# Side-chain substitutions in a minibinder against ferredoxin

The target is ferredoxin, or possibly one domain of it.

Target sequence: MADDTHEVEFVEADGTTVTATVGADESILDAARRTGVDLRWGCTEGQCTSCTSRLLSGDVEWIADPKAVDEEKRADGLVSLCITRPESDCRVRIGDDVLVEAFPSVWRSLDP

Starting binder sequence: SMSEKEVYDEMHRRLRVMHALVKKYERDGSLSAADRRTLRRNLDALIRLMRDNPAPQFESRPMHQLLVMADVFRSQAKKILN

Folding the sequences together gives this model.
């Protein structure tokens, strides 16, 4: 039977990993908040747009329409932690480098 | 009261200023007192914009992507001004 819970491993920029069990009625971000993972300020303040990560392994279900992550970026393995649930055990990479990599045109529009 | 476009334009303007100062800091290893005041002023304004305009009120993808960058620059600016 499809499990209601799964393990998600968060890989930080320095290679440190932290694992959380994601319950049946919560997002990956909800579970991450219970860990010591270095979450972005926006994530800790409830702004889900700051929670873009790279899915390294596993499968996720999107429980809402992604606003920052378009279909191409989703196909490229980007996930929004606040609006996804795992469908299997997963590994995700988090950090600023993921965000810069994910949104290069917005980043370039800010060049001096 | 601010429209999405107004929030976007104001945020974008402040992020461009902050980005320039972050690059100057990376190049020079420091900022002048005037530049530090400018960075702090823009950081404070950015924080107010983000708090007063929570992400769920916005519809456009460009705005949501700008909010992601805003959080990156907020973090970088705080580190420099620390």
């Amino acid at each position: 039977m499809a499990d209601d819970t799964h393990e998600v491993e968060f890989v930080e920029a320095d290679g440190t990993t932290v694992t959380a069990t994601v319950g049946a009625d919560e997002s990956i971000l909800d579970a991450a908040r219970r860990t010591g993972v270095d979450l972005r300020w926006g994530c800790t303040e409830g702004q889900c747009t700051s929670c873009t990560s790279r899915l390294l392994s596993g499968d996720v279900e999107w429980i809402a329409d992604p606003k920052a992550v378009d279909e191409e970026k989703r196909a490229d393995g980007l996930v929004s932690l606040c609006i996804t649930r795992p469908e299997s055990d997963c590994r995700v990479r988090i950090g600023d480098d993921v965000l810069v990599e994910a949104f290069p045109s917005v980043w370039r529009s800010l060049d001096p | 009261s601010m429209s999405e476009k107004e929030v976007y334009d104001e945020m974008h303007r402040r992020l461009r200023v902050m980005h320039a100062l972050v690059k100057k800091y990376e190049r020079d290893g420091s900022l002048s007192a005037a530049d530090r005041r400018t960075l702090r002023r823009n950081l404070d304004a950015l924080i107010r914009l983000m708090r007063d305009n929570p992400a769920p009120q916005f519809e456009s993808r460009p705005m949501h992507q700008l909010l992601v960058m805003a959080d990156v620059f907020r973090s970088q600016a705080k580190k420099i001004l620390n």

Every structure here was computed, and every gain, loss or tie is a prediction rather than a measurement.

## Candidate 1: R16Q, L67V, V72K

With R16Q, L67V and V72K, the binder ranked far lower than the starting design. Its R16, on helix 1, had hydrogen-bonded to the backbone of target S109 and D111. On helix 3, V72 had rested against target L99, while L67 only grazed target T49. No reliable complex emerged, so the shorter reach of glutamine and a charge beside a leucine are only possible explanations.

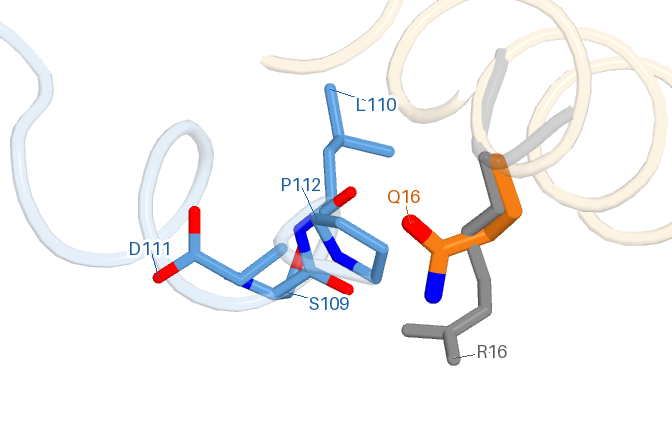
R16Q overlaid on the earlier pose near target S109, L110 and D111, with the old side chain gray, the new one orange and target residues blue. Only one of the repeated predictions is pictured each time, with dashes for its possible hydrogen bonds; the discussion ignores those that don't recur across predictions.

## Candidate 2: M50Q, R61D, Q65V

The calculation strongly disfavored M50Q, R61D and Q65V, finding no dependable binding mode. Binder M50, on helix 2, had leaned on target W41. On helix 3, R61 and Q65 had hydrogen-bonded to the backbone of target K67 and A68, respectively. Aspartate at 61 may have been repelled by target D70, though the substitutions cannot be judged separately.

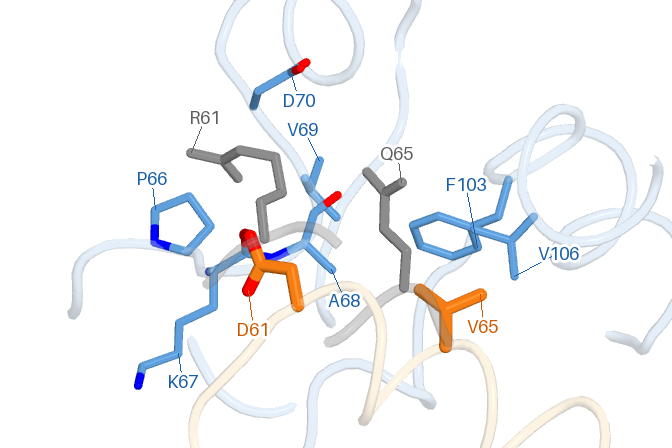
R61D and Q65V beside target K67, A68, D70 and F103.

## Candidate 3: H12L, Q65L, V72Q

H12L, Q65L and V72Q made the modelled interaction much weaker, leaving the binder's position uncertain. Leucine side chains cannot form the hydrogen bonds that binder H12 (helix 1) had made with target S109 and binder Q65 with target A68. Glutamine at 72 also offered a more polar partner to target L99. Any of these could have contributed.

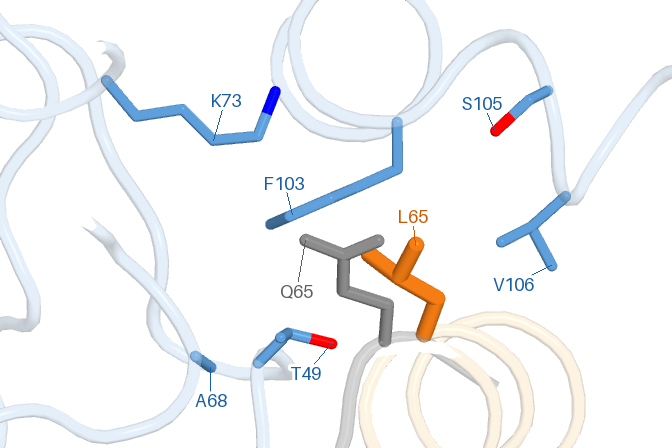
Q65L near target A68, F103 and V106.

## Candidate 4: H12V, R16Y, R61W

Combining H12V, R16Y and R61W ranked far below the starting design and gave no trustworthy pose. All three original side chains had hydrogen-bonded to the target's backbone: binder H12 and R16 around target S109, and binder R61 at target K67. Valine cannot donate such a bond, and rigid aromatic rings may be poor substitutes for arginine's flexible reach.

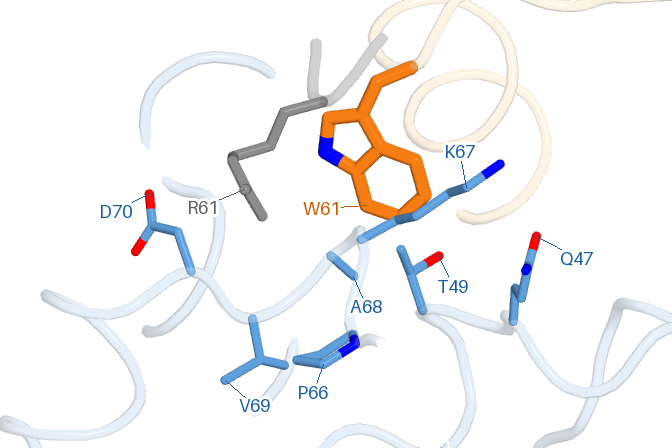
R61W alongside target K67, A68 and D70.

## Candidate 5: M69F

The modelled interface improved with M69F alone. Binder M69, on helix 3, had sat among target L99, F103, V106, W107 and L110. Phenylalanine kept these neighbors and also reached target V100, suggesting that a broad ring filled this hydrophobic pocket better.

Elsewhere, binder H19 traded its packing against target L110 and D111 for W107, and binder M50 left target W41. Binder L66 gained contact with target L110, and binder S75 hydrogen-bonded to target R40. This candidate became the current lead.

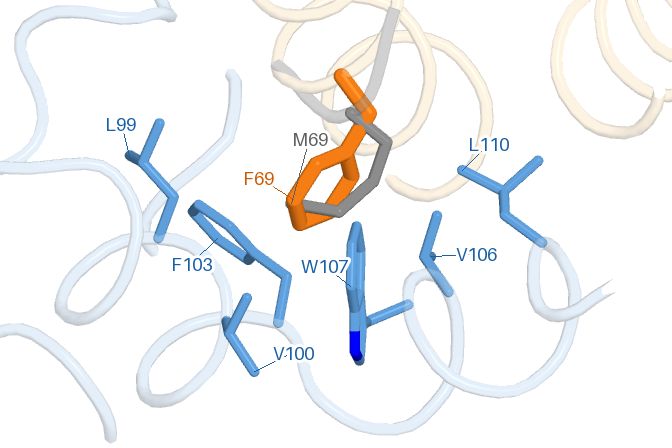
M69F among target L99, V100, F103, V106, W107 and L110.

## Candidate 6: R16H, D71E, V72Y

Adding R16H, D71E and V72Y weakened the modelled interaction relative to the current lead. Binder H16 hydrogen-bonded to the backbone of target L110 but lost arginine's bonds to S109 and D111. On helix 3, E71 kept aspartate's bond to target S50 and added one to T49, while losing contact with G42. Binder Y72 hydrogen-bonded to target D96 and touched W41 and L99, and binder S75 lost its bond to target R40.

With gains as well as losses, the contacts do not settle why this candidate fell behind.

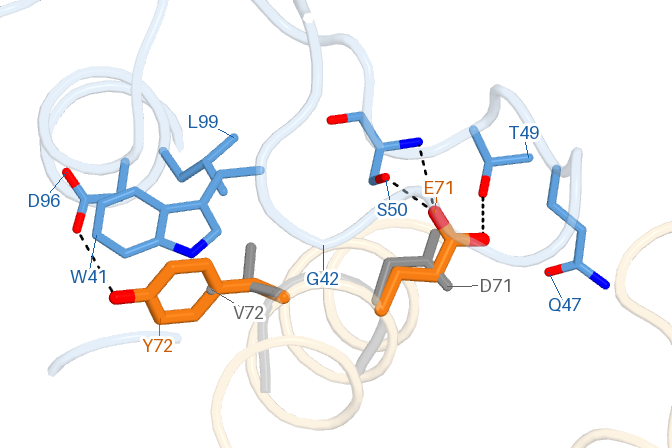
D71E and V72Y near target W41, T49, S50, D96 and L99.

## Candidate 7: R61Y, L66M, V68F

R61Y, L66M and V68F were heavily disfavored by the calculation, which could not place the binder reliably. Binder V68 had fitted against target T49, L99 and F103, where phenylalanine may have been too bulky. The candidate also gave up the arginine bonded to the backbone of target K67 and the leucine lying against target V106 and L110.

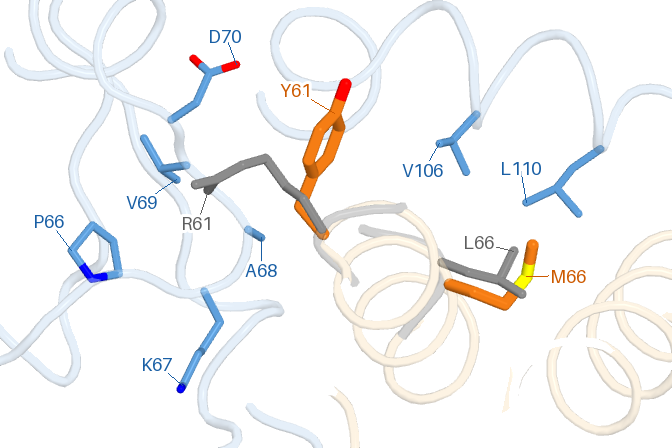
R61Y and L66M overlaid on the earlier pose, near target K67, D70, V106 and L110.

## Candidate 8: K23Q, L66K, L67Y

The modelled interface deteriorated sharply with K23Q, L66K and L67Y, and no convincing pose remained. Neutral glutamine could not preserve the salt bridge from binder K23, on helix 1, to target D111. Lysine at 66 brought a charge to a position facing target V106 and L110. Both seem plausible costs, while the effect of enlarging the peripheral binder L67 is unclear.

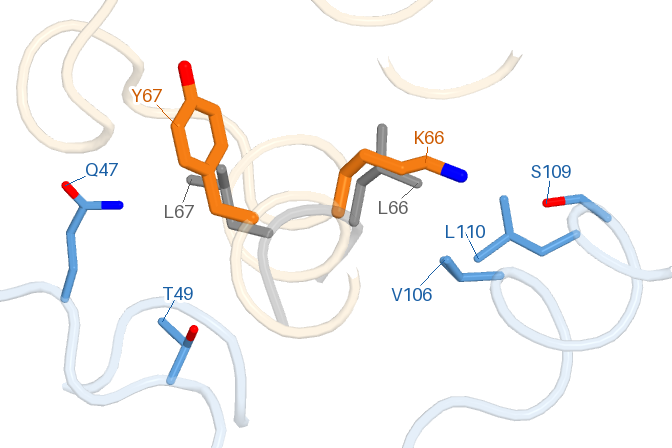
L66K and L67Y overlaid on the earlier pose, near target T49, V106 and L110.

## Candidate 9: H64R, Q65V, F69V

The candidate carrying H64R, Q65V and F69V ranked much lower, without a settled binding mode. Valine at 69 probably left much of the target's hydrophobic pocket empty. However, binder H64 had touched target K67, which might repel an arginine, and binder Q65 had bonded to target A68, so the pocket need not be the whole story.

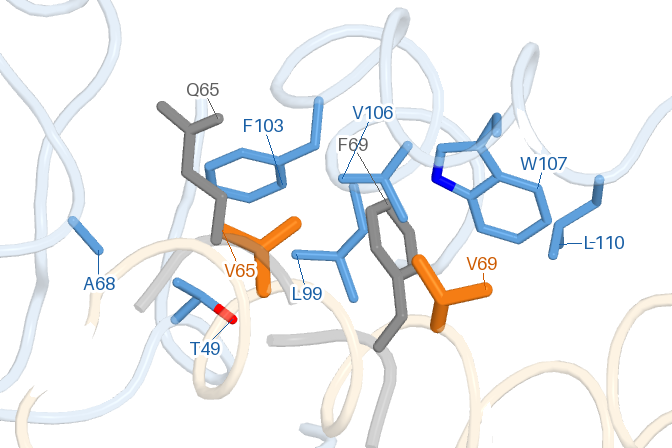
F69V and Q65V facing target A68, L99, F103, V106 and W107.

## Candidate 10: Q65D, L66Y, R74P

A far weaker modelled interaction followed Q65D, L66Y and R74P, with no credible complex to inspect. Binder R74 had only brushed target G42, but proline there could have disrupted helix 3. Aspartate at 65 would put a charge by target F103, and tyrosine at 66 might crowd target V106 and L110.

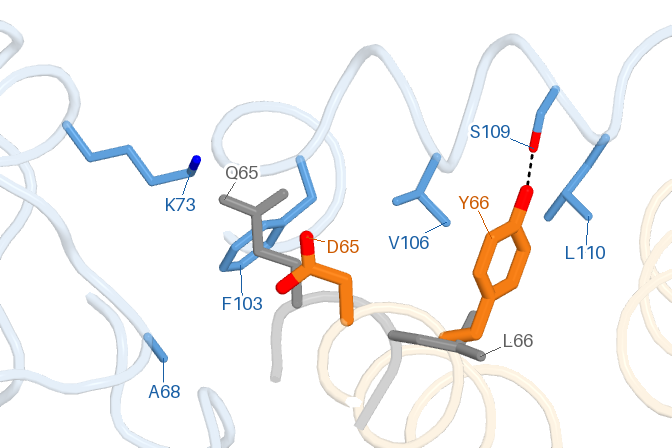
Q65D and L66Y near target A68, F103, V106 and L110.

## Candidate 11: V68I, V72M, F73H

The calculation favored V68I, V72M and F73H, and all three were carried into the current lead. Binder I68 kept valine's contacts with target T49, L99 and F103. Binder M72 retained target R40 and D96 and extended to L99 and W107, whereas binder H73 only skimmed the W107 that phenylalanine had pressed against.

On helix 1, H19 gained a hydrogen bond to target D111 and lost one to the backbone of L110, while H12 and L15 eased away from target L110. Methionine's longer nonpolar reach is a reasonable explanation for the gain, but it was not tested alone.

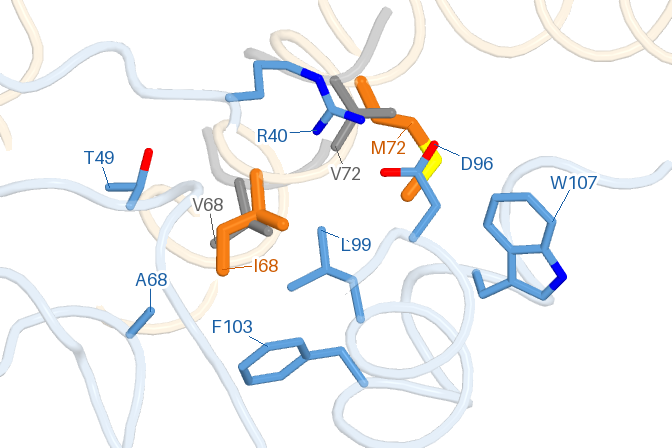
V68I and V72M against target T49, D96, L99, F103 and W107.

## Candidate 12: R16L, L66I

R16L with L66I ranked far below the current lead and could not be positioned with confidence. Binder L66 had by now only faint contact with target V106 and L110, whereas binder R16 still hydrogen-bonded to the backbone of target S109 and D111. Losing those bonds seems the likelier cost, although isoleucine also suits a helix less well than leucine.

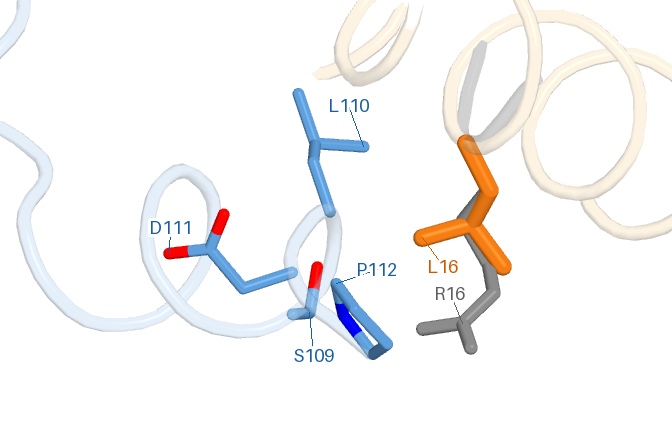
R16L overlaid on the earlier pose beside target S109, L110 and D111.

## Candidate 13: Q65V, F69Y

Together, Q65V and F69Y strengthened the modelled interaction, giving the next lead. Binder Y69 stayed against target V100, V106 and W107 and added hydrogen bonds to the backbone of L99 and F103. Its hydroxyl apparently found polar partners within an otherwise greasy pocket. Binder V65 gave up glutamine's bond to target A68 and lay against F103 and V106.

Binder L67 and I68 also reached target W41, while binder R61 and H64 lost contact with target D70 and K67, respectively. Q65V had appeared in candidates 2 and 9, so their poor showing did not rule it out in other combinations.

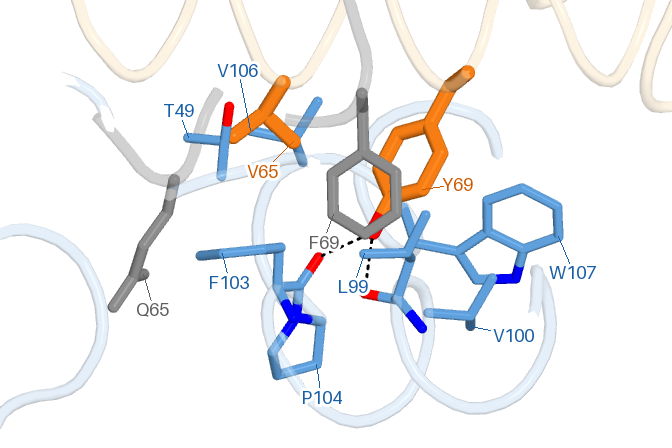
F69Y and Q65V among target L99, V100, F103, V106 and W107.

## Candidate 14: L66M, L67Q, Y69W

With L66M, L67Q and Y69W, the modelled interface deteriorated badly and the pose became unreliable. Tryptophan is larger than tyrosine and lacks its hydroxyl, so it may have overfilled the pocket while forfeiting the bonds to target L99 and F103. Binder L66 and L67, which had touched target V106 and W41, may also have been missed.

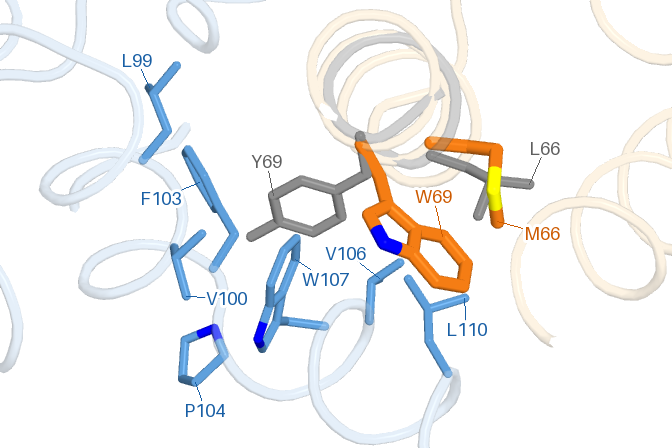
Y69W and L66M overlaid on the earlier pose, near target L99, F103, V106 and W107.

## Candidate 15: I68A, R74Y, Q76I

I68A, R74Y and Q76I ranked higher and were kept in the current lead. Binder I68 had touched target W41, T49 and S50, while the smaller alanine sat against T49 and L99. Neither binder R74 nor Q76 had held a steady contact, but Y74 now lay against target W41 and I76 just reached target D96.

Binder R61 and H64 regained target D70 and K67, although binder D71 lost a salt bridge to target R40. An aromatic partner for the tryptophan and less bulk at 68 may both have helped; neither was isolated.

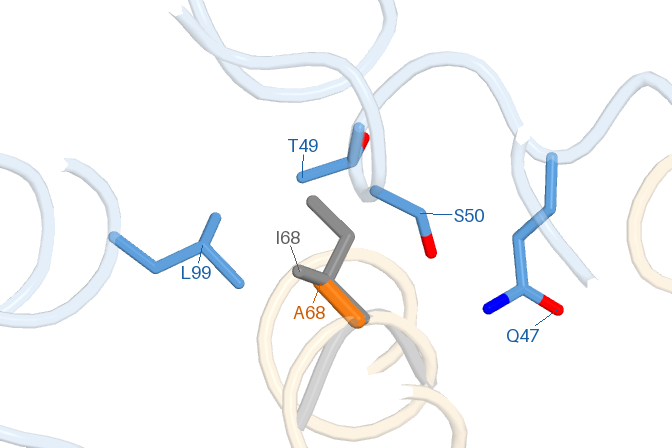
I68A near target T49, S50 and L99, with the old binder laid onto the new pose.

## Candidate 16: H19V

On its own, H19V was strongly disfavored by the calculation. Binder H19 had nestled against target W107, L110 and D111 and hydrogen-bonded to D111, whereas the valine variant had no dependable pose. The drop belongs to this one substitution, presumably because valine offers neither the ring's reach nor its polar nitrogens.

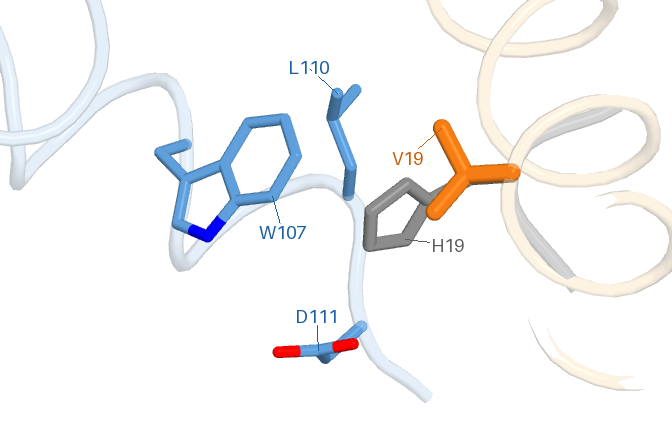
H19V overlaid on the earlier pose beside target W107, L110 and D111.

## Candidate 17: L15W, V65A, A68I

The modelled interaction became much weaker with L15W, V65A and A68I, and the binder's placement was unresolved. Alanine at 65 would cover less of target F103 and V106, while tryptophan added bulk where binder L15 had only grazed target L110. Isoleucine at 68, facing target T49 and L99, had been present in earlier leads, so it cannot simply be blamed.

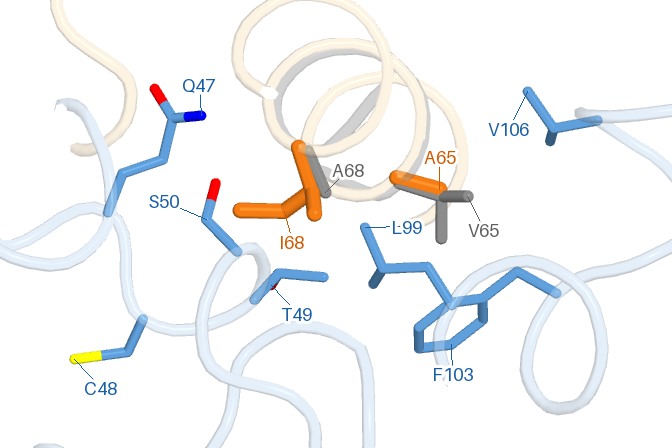
A68I and V65A overlaid on the earlier pose, near target T49, L99, F103 and V106.

## Candidate 18: Y8Q, L66Q, M72E

Introducing Y8Q, L66Q and M72E sent the candidate far lower in the ranking, with no reliable complex. Binder Y8 and L66 had made only glancing contact around target V106, but binder M72 had lain against target D96, L99 and W107. A glutamate there would face both a like charge and a nonpolar surface, making it the most obvious suspect.

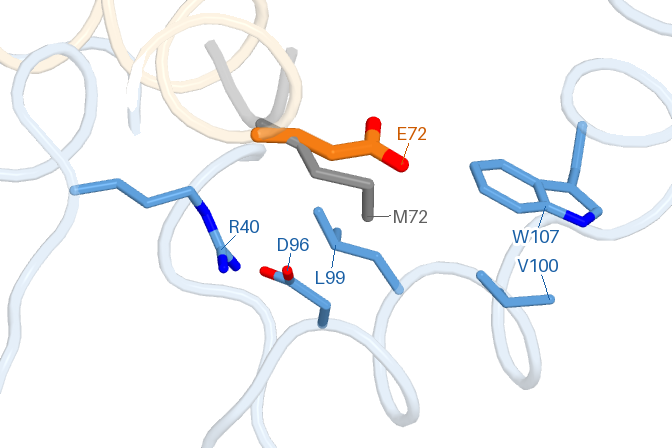
M72E overlaid on the earlier pose near target D96, L99 and W107.

## Candidate 19: L67F, Y69S, Y74G

L67F, Y69S and Y74G caused a steep deterioration of the modelled interface. Binder S69 lost tyrosine's backbone hydrogen bonds and merely brushed target V106 and L110. Binder G74 hardly reached target W41, and F67 made no steady contact where leucine had grazed target Q47 and S50.

The pose shifted, separating binder H12 from target S109 and breaking the salt bridge between binder K23 and target D111. Removing both tyrosine rings probably loosened the whole arrangement.

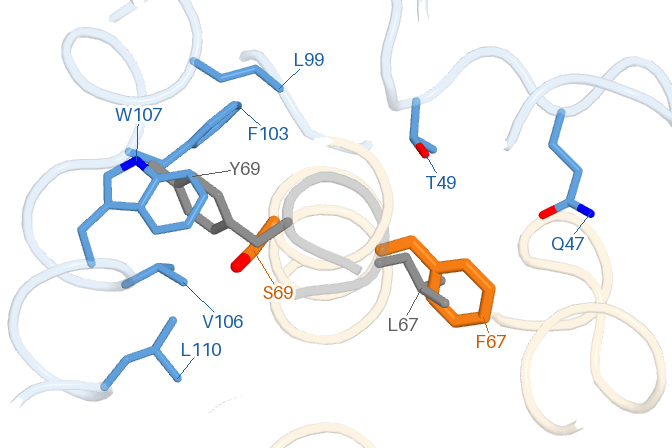
Y69S and L67F near target T49, L99, F103, V106 and W107.

## What the predictions favor against ferredoxin

Candidate 15 was the best design overall, ranking far higher than the start, with a confidently predicted interface. It differed from the start by Q65V, V68A, M69Y, V72M, F73H, R74Y and Q76I, all on helix 3.

Final binder sequence: SMSEKEVYDEMHRRLRVMHALVKKYERDGSLSAADRRTLRRNLDALIRLMRDNPAPQFESRPMHVLLAYADMHYSIAKKILN

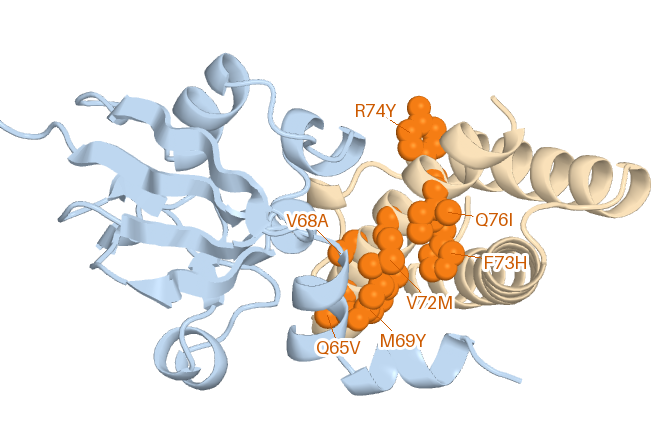
The final complex, with the target pale blue, the binder pale orange and side chains that differ from the start as orange spheres.

The predictions favor an aromatic ring at binder position 69, in the pocket formed by target L99, V100, F103, V106 and W107. Phenylalanine beat methionine directly, and tyrosine added backbone hydrogen bonds. Around it, the best model used modest nonpolar side chains at 65 and 68, methionine at 72, and M50 and Y74 against target W41. The choices at 65, 68, 72 and 74 were only tested in combinations.

At the edges, the models favor keeping polar partners: binder H12 for target S109, H19 and K23 for target D111, R61 for target D70, and D71 for target S50 and the nearby backbone. The evidence is most direct for H19. Every candidate that replaced binder R16 also ranked lower, though its backbone bonds were absent from the final model.

The calculations argue against valine at 19 and, less directly, against very small or oversized residues at 69, charges at 65, 66 or 72, a large ring at 68, and proline or glycine within helix 3.